Our target was the bacterial citrate lyase acyl carrier protein: MKINQPAVAGTLESGDVMIRIAPLDTQDIDLQINSSVEKQFGDAIRTTILDVLARYNVRGVQLNVDDKGALDCILRARLEALLARASGIPALPWEDCQ

The starting nanobody was this: QVQLVESGGGLVQAGGSLRLSCAASGRTSSITHMGWFRQAPGKEREFVAAINWRTGSAYYADSVKGRFTISRDNAKNTVYLQMNSLKPEDTAVYYCAADVEEVRGPGYYRLRPYWGQGTQVTVSS

The two are predicted to dock like this:
Amino acid sequence: MKINQPAVAGTLESGDVMIRIAPLDTQDIDLQINSSVEKQFGDAIRTTILDVLARYNVRGVQLNVDDKGALDCILRARLEALLARASGIPALPWEDCQ
Amino acid sequence: QVQLVESGGGLVQAGGSLRLSCAASGRTSSITHMGWFRQAPGKEREFVAAINWRTGSAYYADSVKGRFTISRDNAKNTVYLQMNSLKPEDTAVYYCAADVEEVRGPGYYRLRPYWGQGTQVTVSS
Repeated sequence: MKINQPAVAGTLESGDVMIRIAPLDTQDIDLQINSSVEKQFGDAIRTTILDVLARYNVRGVQLNVDDKGALDCILRARLEALLARASGIPALPWEDCQ
Repeated sequence: QVQLVESGGGLVQAGGSLRLSCAASGRTSSITHMGWFRQAPGKEREFVAAINWRTGSAYYADSVKGRFTISRDNAKNTVYLQMNSLKPEDTAVYYCAADVEEVRGPGYYRLRPYWGQGTQVTVSS
């Protein structure tokens, strides 16, 4: 999946996550995570983000994540919506947390 | 600071199988994902498969699902690609890739890709 433009998804409400993406000129991924639950769940948040990026083969991006305690499925859904917006692809199918 | 060496490529008849290996060396403790990409002549490099190094969760391109299996041996710092039911369309140079994480500060991470030199896979009809 090629990231062609900056995009934003999600909110800063409790139980949600706001994510910003922008393309880079390199193939690096620059990831910044600010989470109200960083000590308890920081590794899980990072792992989920990196797994989604790997699944869709996303490279060469800067990602800013502001987490307000989002469940894993909400984080995945927001990130997938973000990637669809930033790539110009129609919204990816995604469902409620299961 | 990570070196990747592929092996196992070659010539095979359609319907046959090959197993690719990729051994990682250097600063391998920060690898998050490893995977395989391929590039056919005149085409862009395309994703084949990836594996989360810690969890073993595997991801595949649609064109190879059900035919290819990615696996890992963390003790050997090696990833494998078992390629079954090979087709002429699978002919390409296969590149191993690793994402290596650098912690740049609290909540700041950089993932940098490293690539092998590639191994040729040729599937004759």

At the site, the binder's CDR3 paired backbone to backbone with a target strand, Ile29 to Ile33, while CDR1 and CDR2 met a helix carrying Arg46, Leu50 and Asp51. Numbering is sequential along each chain. Every structure and outcome here was computed, and none came from an assay. Each step mutated the parent sequence, the best binder so far.

We began with Thr32 to Val in CDR1 and Arg112 to Tyr in CDR3. The threonine had touched target Leu50, and the arginine had formed a salt bridge with target Asp28. The prediction was that the pair greatly weakened binding. No reliable pose emerged, so neither mutation could be singled out.

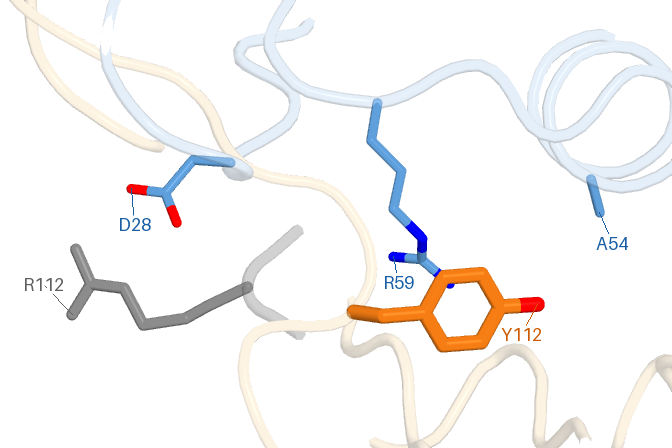
Arg112 to Tyr, overlaid on the parent's pose near target Asp28 and Arg59, with the old side chain gray, the new one orange and target residues blue. Each close-up shows one of several predicted models, with close polar atoms joined by dashes; the text follows the consensus of the predictions, so the two can differ.

Next came Gly107 to Gln and Tyr109 to Arg in CDR3. Both positions had hydrogen-bonded to the strand's backbone, and the tyrosine had rested against target Leu31, Ile33 and Arg46. This variant was modelled to bind far more loosely. The backbone bonds survived and Gln107 reached target Asn34, but the pose shifted. Arg109 sat near target Arg46, so repulsion may have contributed.

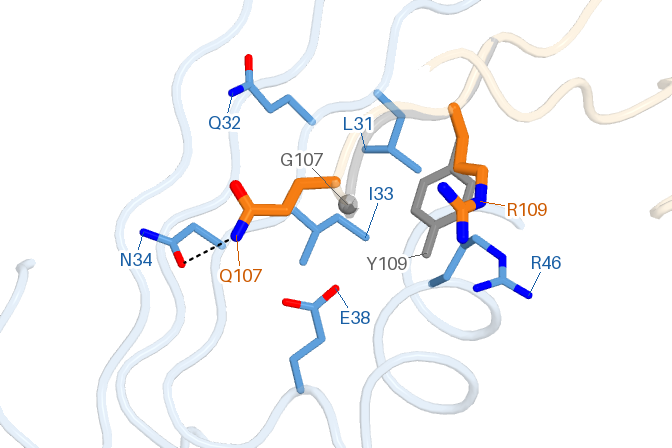
Tyr109 to Arg and Gly107 to Gln, with target Leu31, Ile33, Asn34 and Arg46.

Arg112 to Ile, on its own, replaced the partner of target Asp28. Here the call was that predicted binding fell sharply. Again the pose was uncertain, but this parent probably relied on that charge pair, which neither isoleucine nor tyrosine could supply.

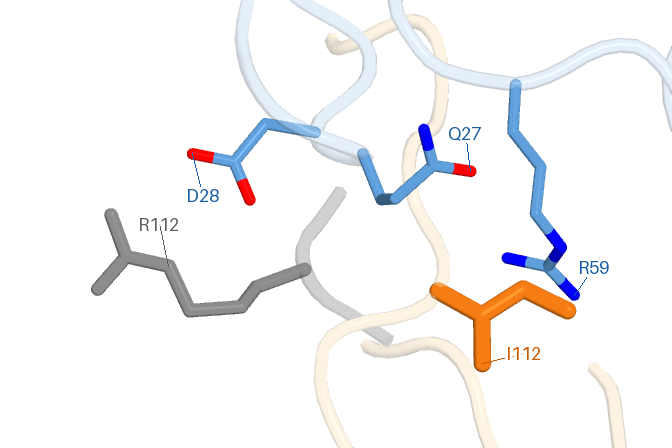
Arg112 to Ile, overlaid on the parent's pose near target Asp28.

In CDR2, Tyr59 to Leu replaced a ring lying against target Asp51 and Arg55. We got a prediction of weaker binding. Leucine kept only the Asp51 contact, presumably lacking the reach to cover both.

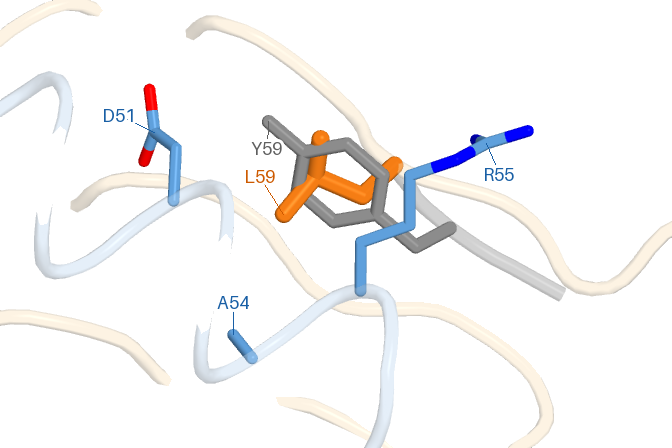
Tyr59 to Leu, with target Asp51, Ala54 and Arg55.

Then came Tyr108 to His and Arg110 to His. The tyrosine had hydrogen-bonded to target Gln32, while the arginine had touched target Asp28 and formed a salt bridge with Asp30. This binder was expected to hold more tightly, and it became the parent sequence. His108 hydrogen-bonded to Asp30 and His110 to Asp28, and the backbone of binder Pro106 and Gly107 gained bonds to Gln32. Compact hydrogen-bond donors seemed to suit this acidic edge, though the credit belonged to the pair.

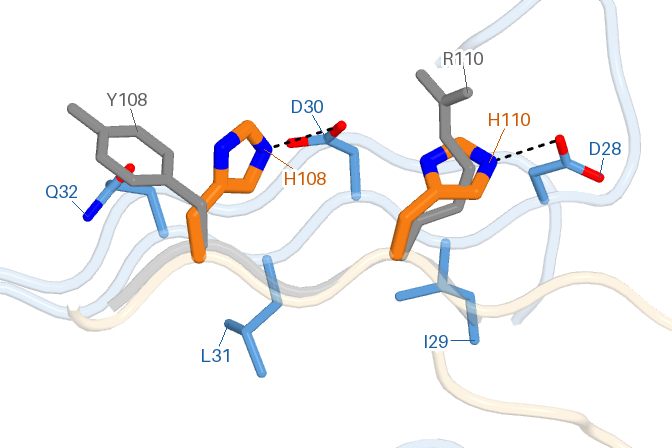
Arg110 to His and Tyr108 to His, with target Asp28, Asp30 and Gln32.

Asn52 to Leu, in CDR2, changed a residue that had hydrogen-bonded to target Asp51. Computed binding went up, and the mutation was carried forward. Leucine lay against Asp51, and binder Tyr59 gained contact with target Ala54, although binder His33 lost its own links to both. Packing against the helix apparently mattered more than those hydrogen bonds.

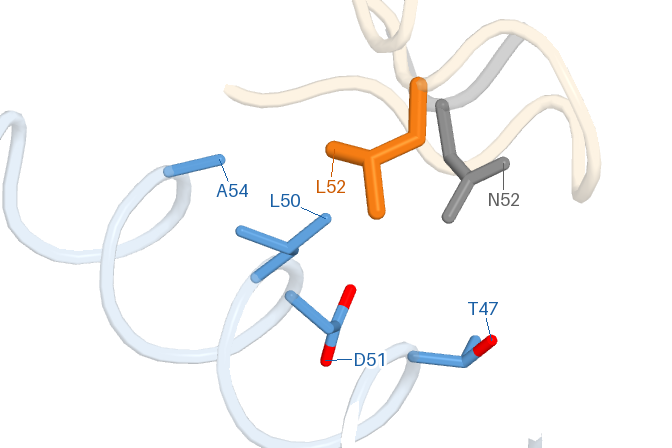
Asn52 to Leu, with target Leu50, Asp51 and Ala54.

The next step combined Arg54 to Gln in CDR2 with Gly107 to Ala. The arginine had paired with target Asp43, close to the like-charged Arg46, and the glycine had bonded to target Gln32 and Ile33. The prediction left binding about unchanged, so the parent stayed. Gln54 only grazed Arg46, while Ala107 kept its bonds and leaned on Ile33. Losing an attraction and a repulsion together may have evened out.

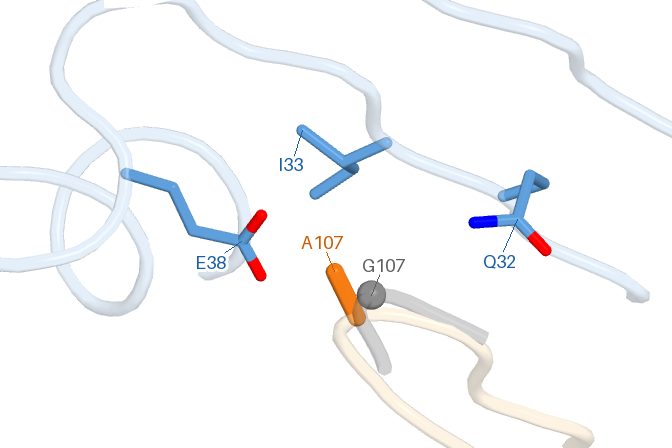
Gly107 to Ala, with target Gln32 and Ile33.

Tyr109 to Thr removed the ring from target Leu31, Ile33 and Arg46. This variant was predicted to bind more loosely. Threonine kept the backbone bond and hydrogen-bonded to Arg46, but binder Thr32 and Leu111 both lost target Leu50. A small polar group probably could not replace the ring's broad surface.

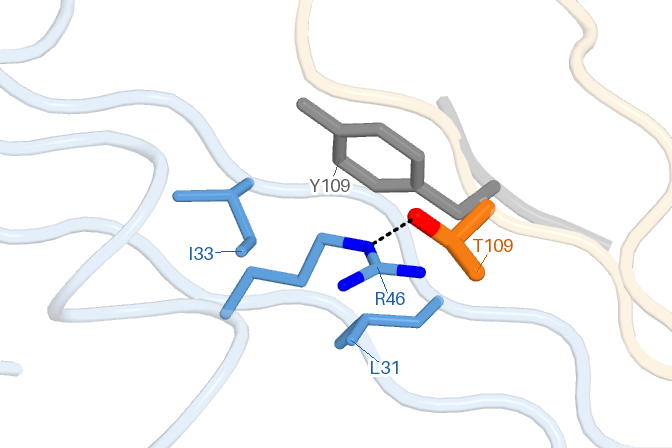
Tyr109 to Thr, with target Leu31, Ile33 and Arg46.

Arg54 to Ser came with Leu111 to Tyr in CDR3. The arginine had paired with target Asp43, and the leucine had touched target Ile29 and Leu50. The computed call was flat, and neither was kept. Ser54 brushed target Thr47, while Tyr111 added target Leu31. Either both mattered little, or they offset each other.

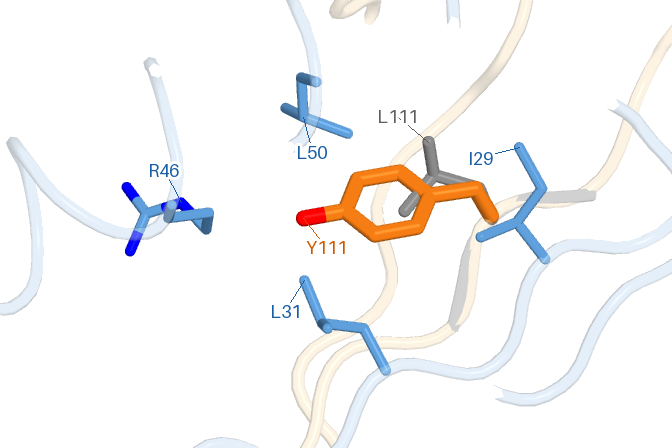
Leu111 to Tyr, with target Ile29, Leu31 and Leu50.

Asp99 to Leu, in CDR3, replaced the salt-bridge partner of target Arg59. Predicted binding hardly moved, and the parent stood. Leucine only skimmed target Ile29, and binder Arg54 gained a hydrogen bond to target Thr47. The bridge seemed dispensable.

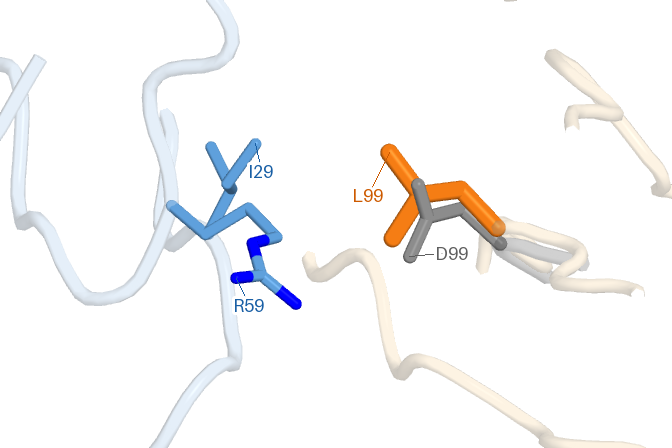
Asp99 to Leu, with target Ile29 and Arg59.

Then we had Thr32 to Trp and Leu111 to Phe. Both old residues had touched target Leu50, the leucine also meeting Ile29. The modelled binder held more tightly and became the parent sequence. Trp32 spread across target Arg46, Thr47 and Leu50, and Phe111 added target Leu31, which binder Tyr109 gave up. The rings likely covered more nonpolar surface between helix and strand, though neither was tested alone.

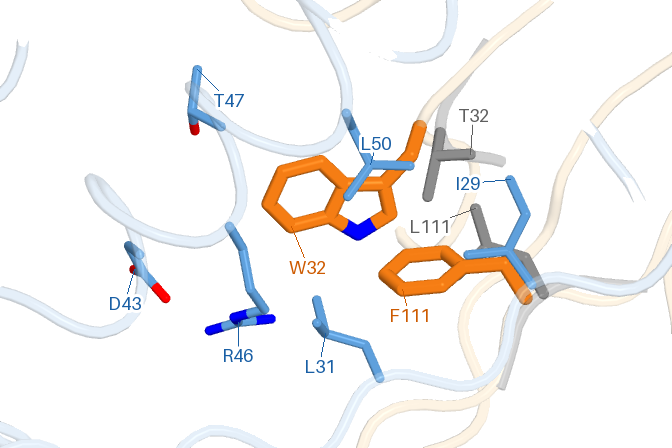
Leu111 to Phe and Thr32 to Trp, with target Ile29, Leu31, Arg46, Thr47 and Leu50.

Tyr109 to Val changed the residue now resting on target Ile33 and Arg46 and bonded to the backbone of Leu31. Computed binding was far down. The binder took a different pose, with Val109 bonding to target Ile29 and touching Leu50. The large ring may have helped hold the strands in register.

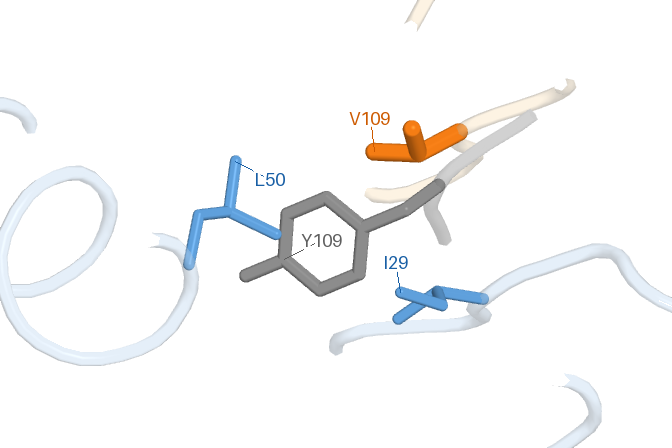
Tyr109 to Val, with the old binder overlaid on the new pose, near target Ile29 and Leu50.

Leu52 to Gln was paired with Tyr109 to Phe. The leucine had lain against target Asp51, and the tyrosine against target Ile33 and Arg46. The prediction was much weaker binding. Phe109 kept the tyrosine's contacts, while Gln52 bonded to the backbone of target Thr47 and binder Trp32 lost target Leu50. That cast suspicion on the glutamine, but the missing hydroxyl could not be cleared.

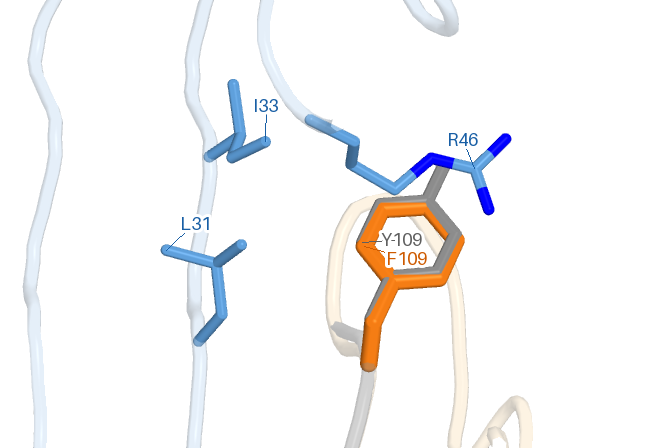
Tyr109 to Phe, with target Leu31, Ile33 and Arg46.

Tyr109 to Ser came with Phe111 to Trp. The tyrosine had covered target Ile33 and Arg46, and the phenylalanine target Ile29, Leu31 and Leu50. This variant was expected to bind far more loosely. Trp111 kept those partners, but Ser109 traded its packing for a hydrogen bond to Arg46, and binder Trp32 and His33 lost helix contacts. It resembled the threonine result, though tryptophan's bulk may have contributed.

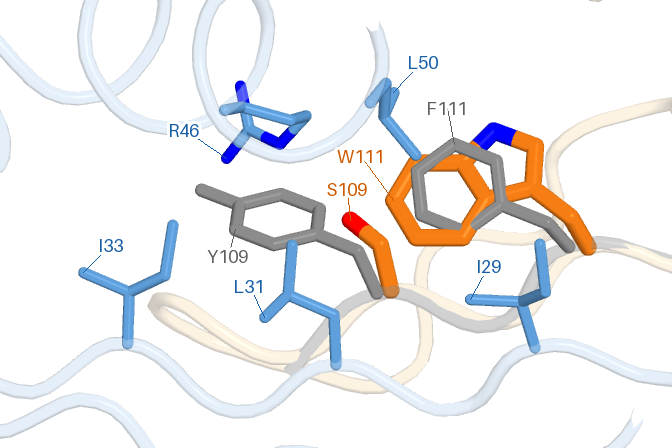
Phe111 to Trp and Tyr109 to Ser, with target Ile29, Leu31, Ile33, Arg46 and Leu50.

Arg104 to Lys changed a CDR3 residue that had only grazed target Asp30. Predicted binding was flat, and the parent stayed. Lysine made no lasting contact, as might be expected at the fringe of the site.

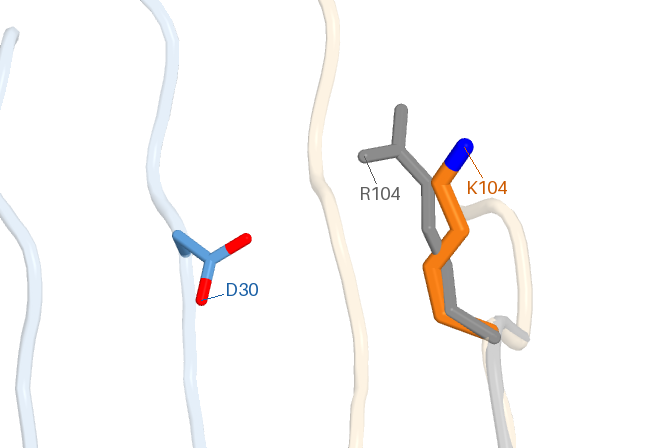
Arg104 to Lys, with target Asp30.

Tyr109 to Ile was combined with Arg112 to His. The tyrosine had covered target Ile33 and Arg46, while the arginine by now scarcely reached target Asp28. The pair was predicted to weaken binding greatly. His112 hydrogen-bonded to Asp28, but Ile109 missed Ile33, and binder His33 lost target Leu50 and Ala54. Both positions had been sensitive before, so either could have been responsible.

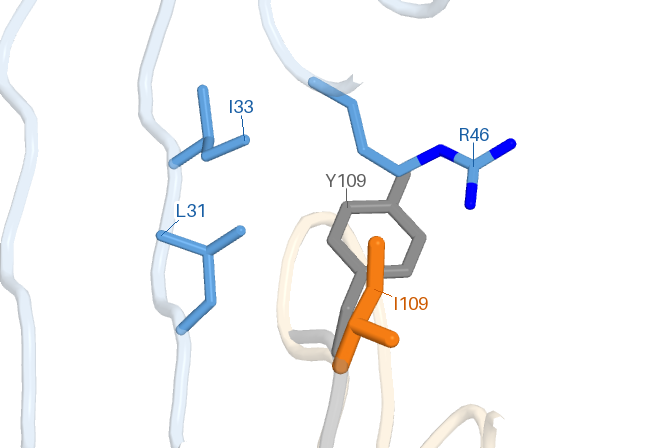
Tyr109 to Ile, with target Leu31, Ile33 and Arg46.

The best design overall carried Thr32 to Trp, Asn52 to Leu, Tyr108 to His, Arg110 to His and Leu111 to Phe. It had a confidently modelled interface and was predicted to bind far better than the start: QVQLVESGGGLVQAGGSLRLSCAASGRTSSIWHMGWFRQAPGKEREFVAAILWRTGSAYYADSVKGRFTISRDNAKNTVYLQMNSLKPEDTAVYYCAADVEEVRGPGHYHFRPYWGQGTQVTVSS

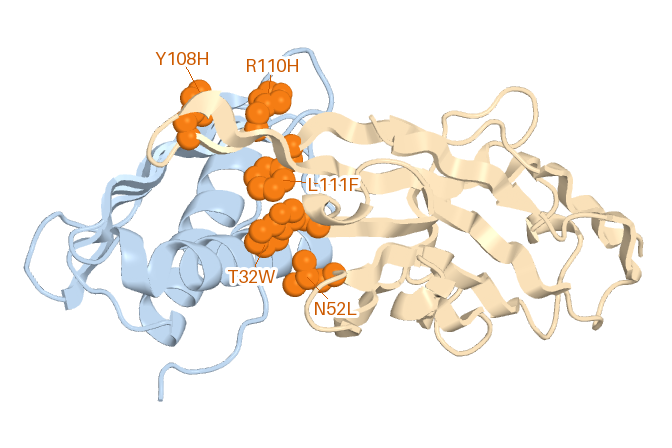
The final complex, with the target pale blue, the binder pale orange and the side chains that differ from the start as orange spheres.

So what did this target want? The predictions favored a CDR3 paired with the target strand through binder positions 107, 109 and 111, with tyrosine at 109 covering target Ile33 and Arg46. They favored Trp32 and Phe111 together around target Leu50, Leu52 and Tyr59 against target Asp51, and histidines at 108 and 110 facing target Asp28 and Asp30. Binder positions 54, 99 and 104 looked tolerant. What they argued against was shortening Tyr59, replacing Arg112, and above all putting a small, branched or positively charged side chain at 109.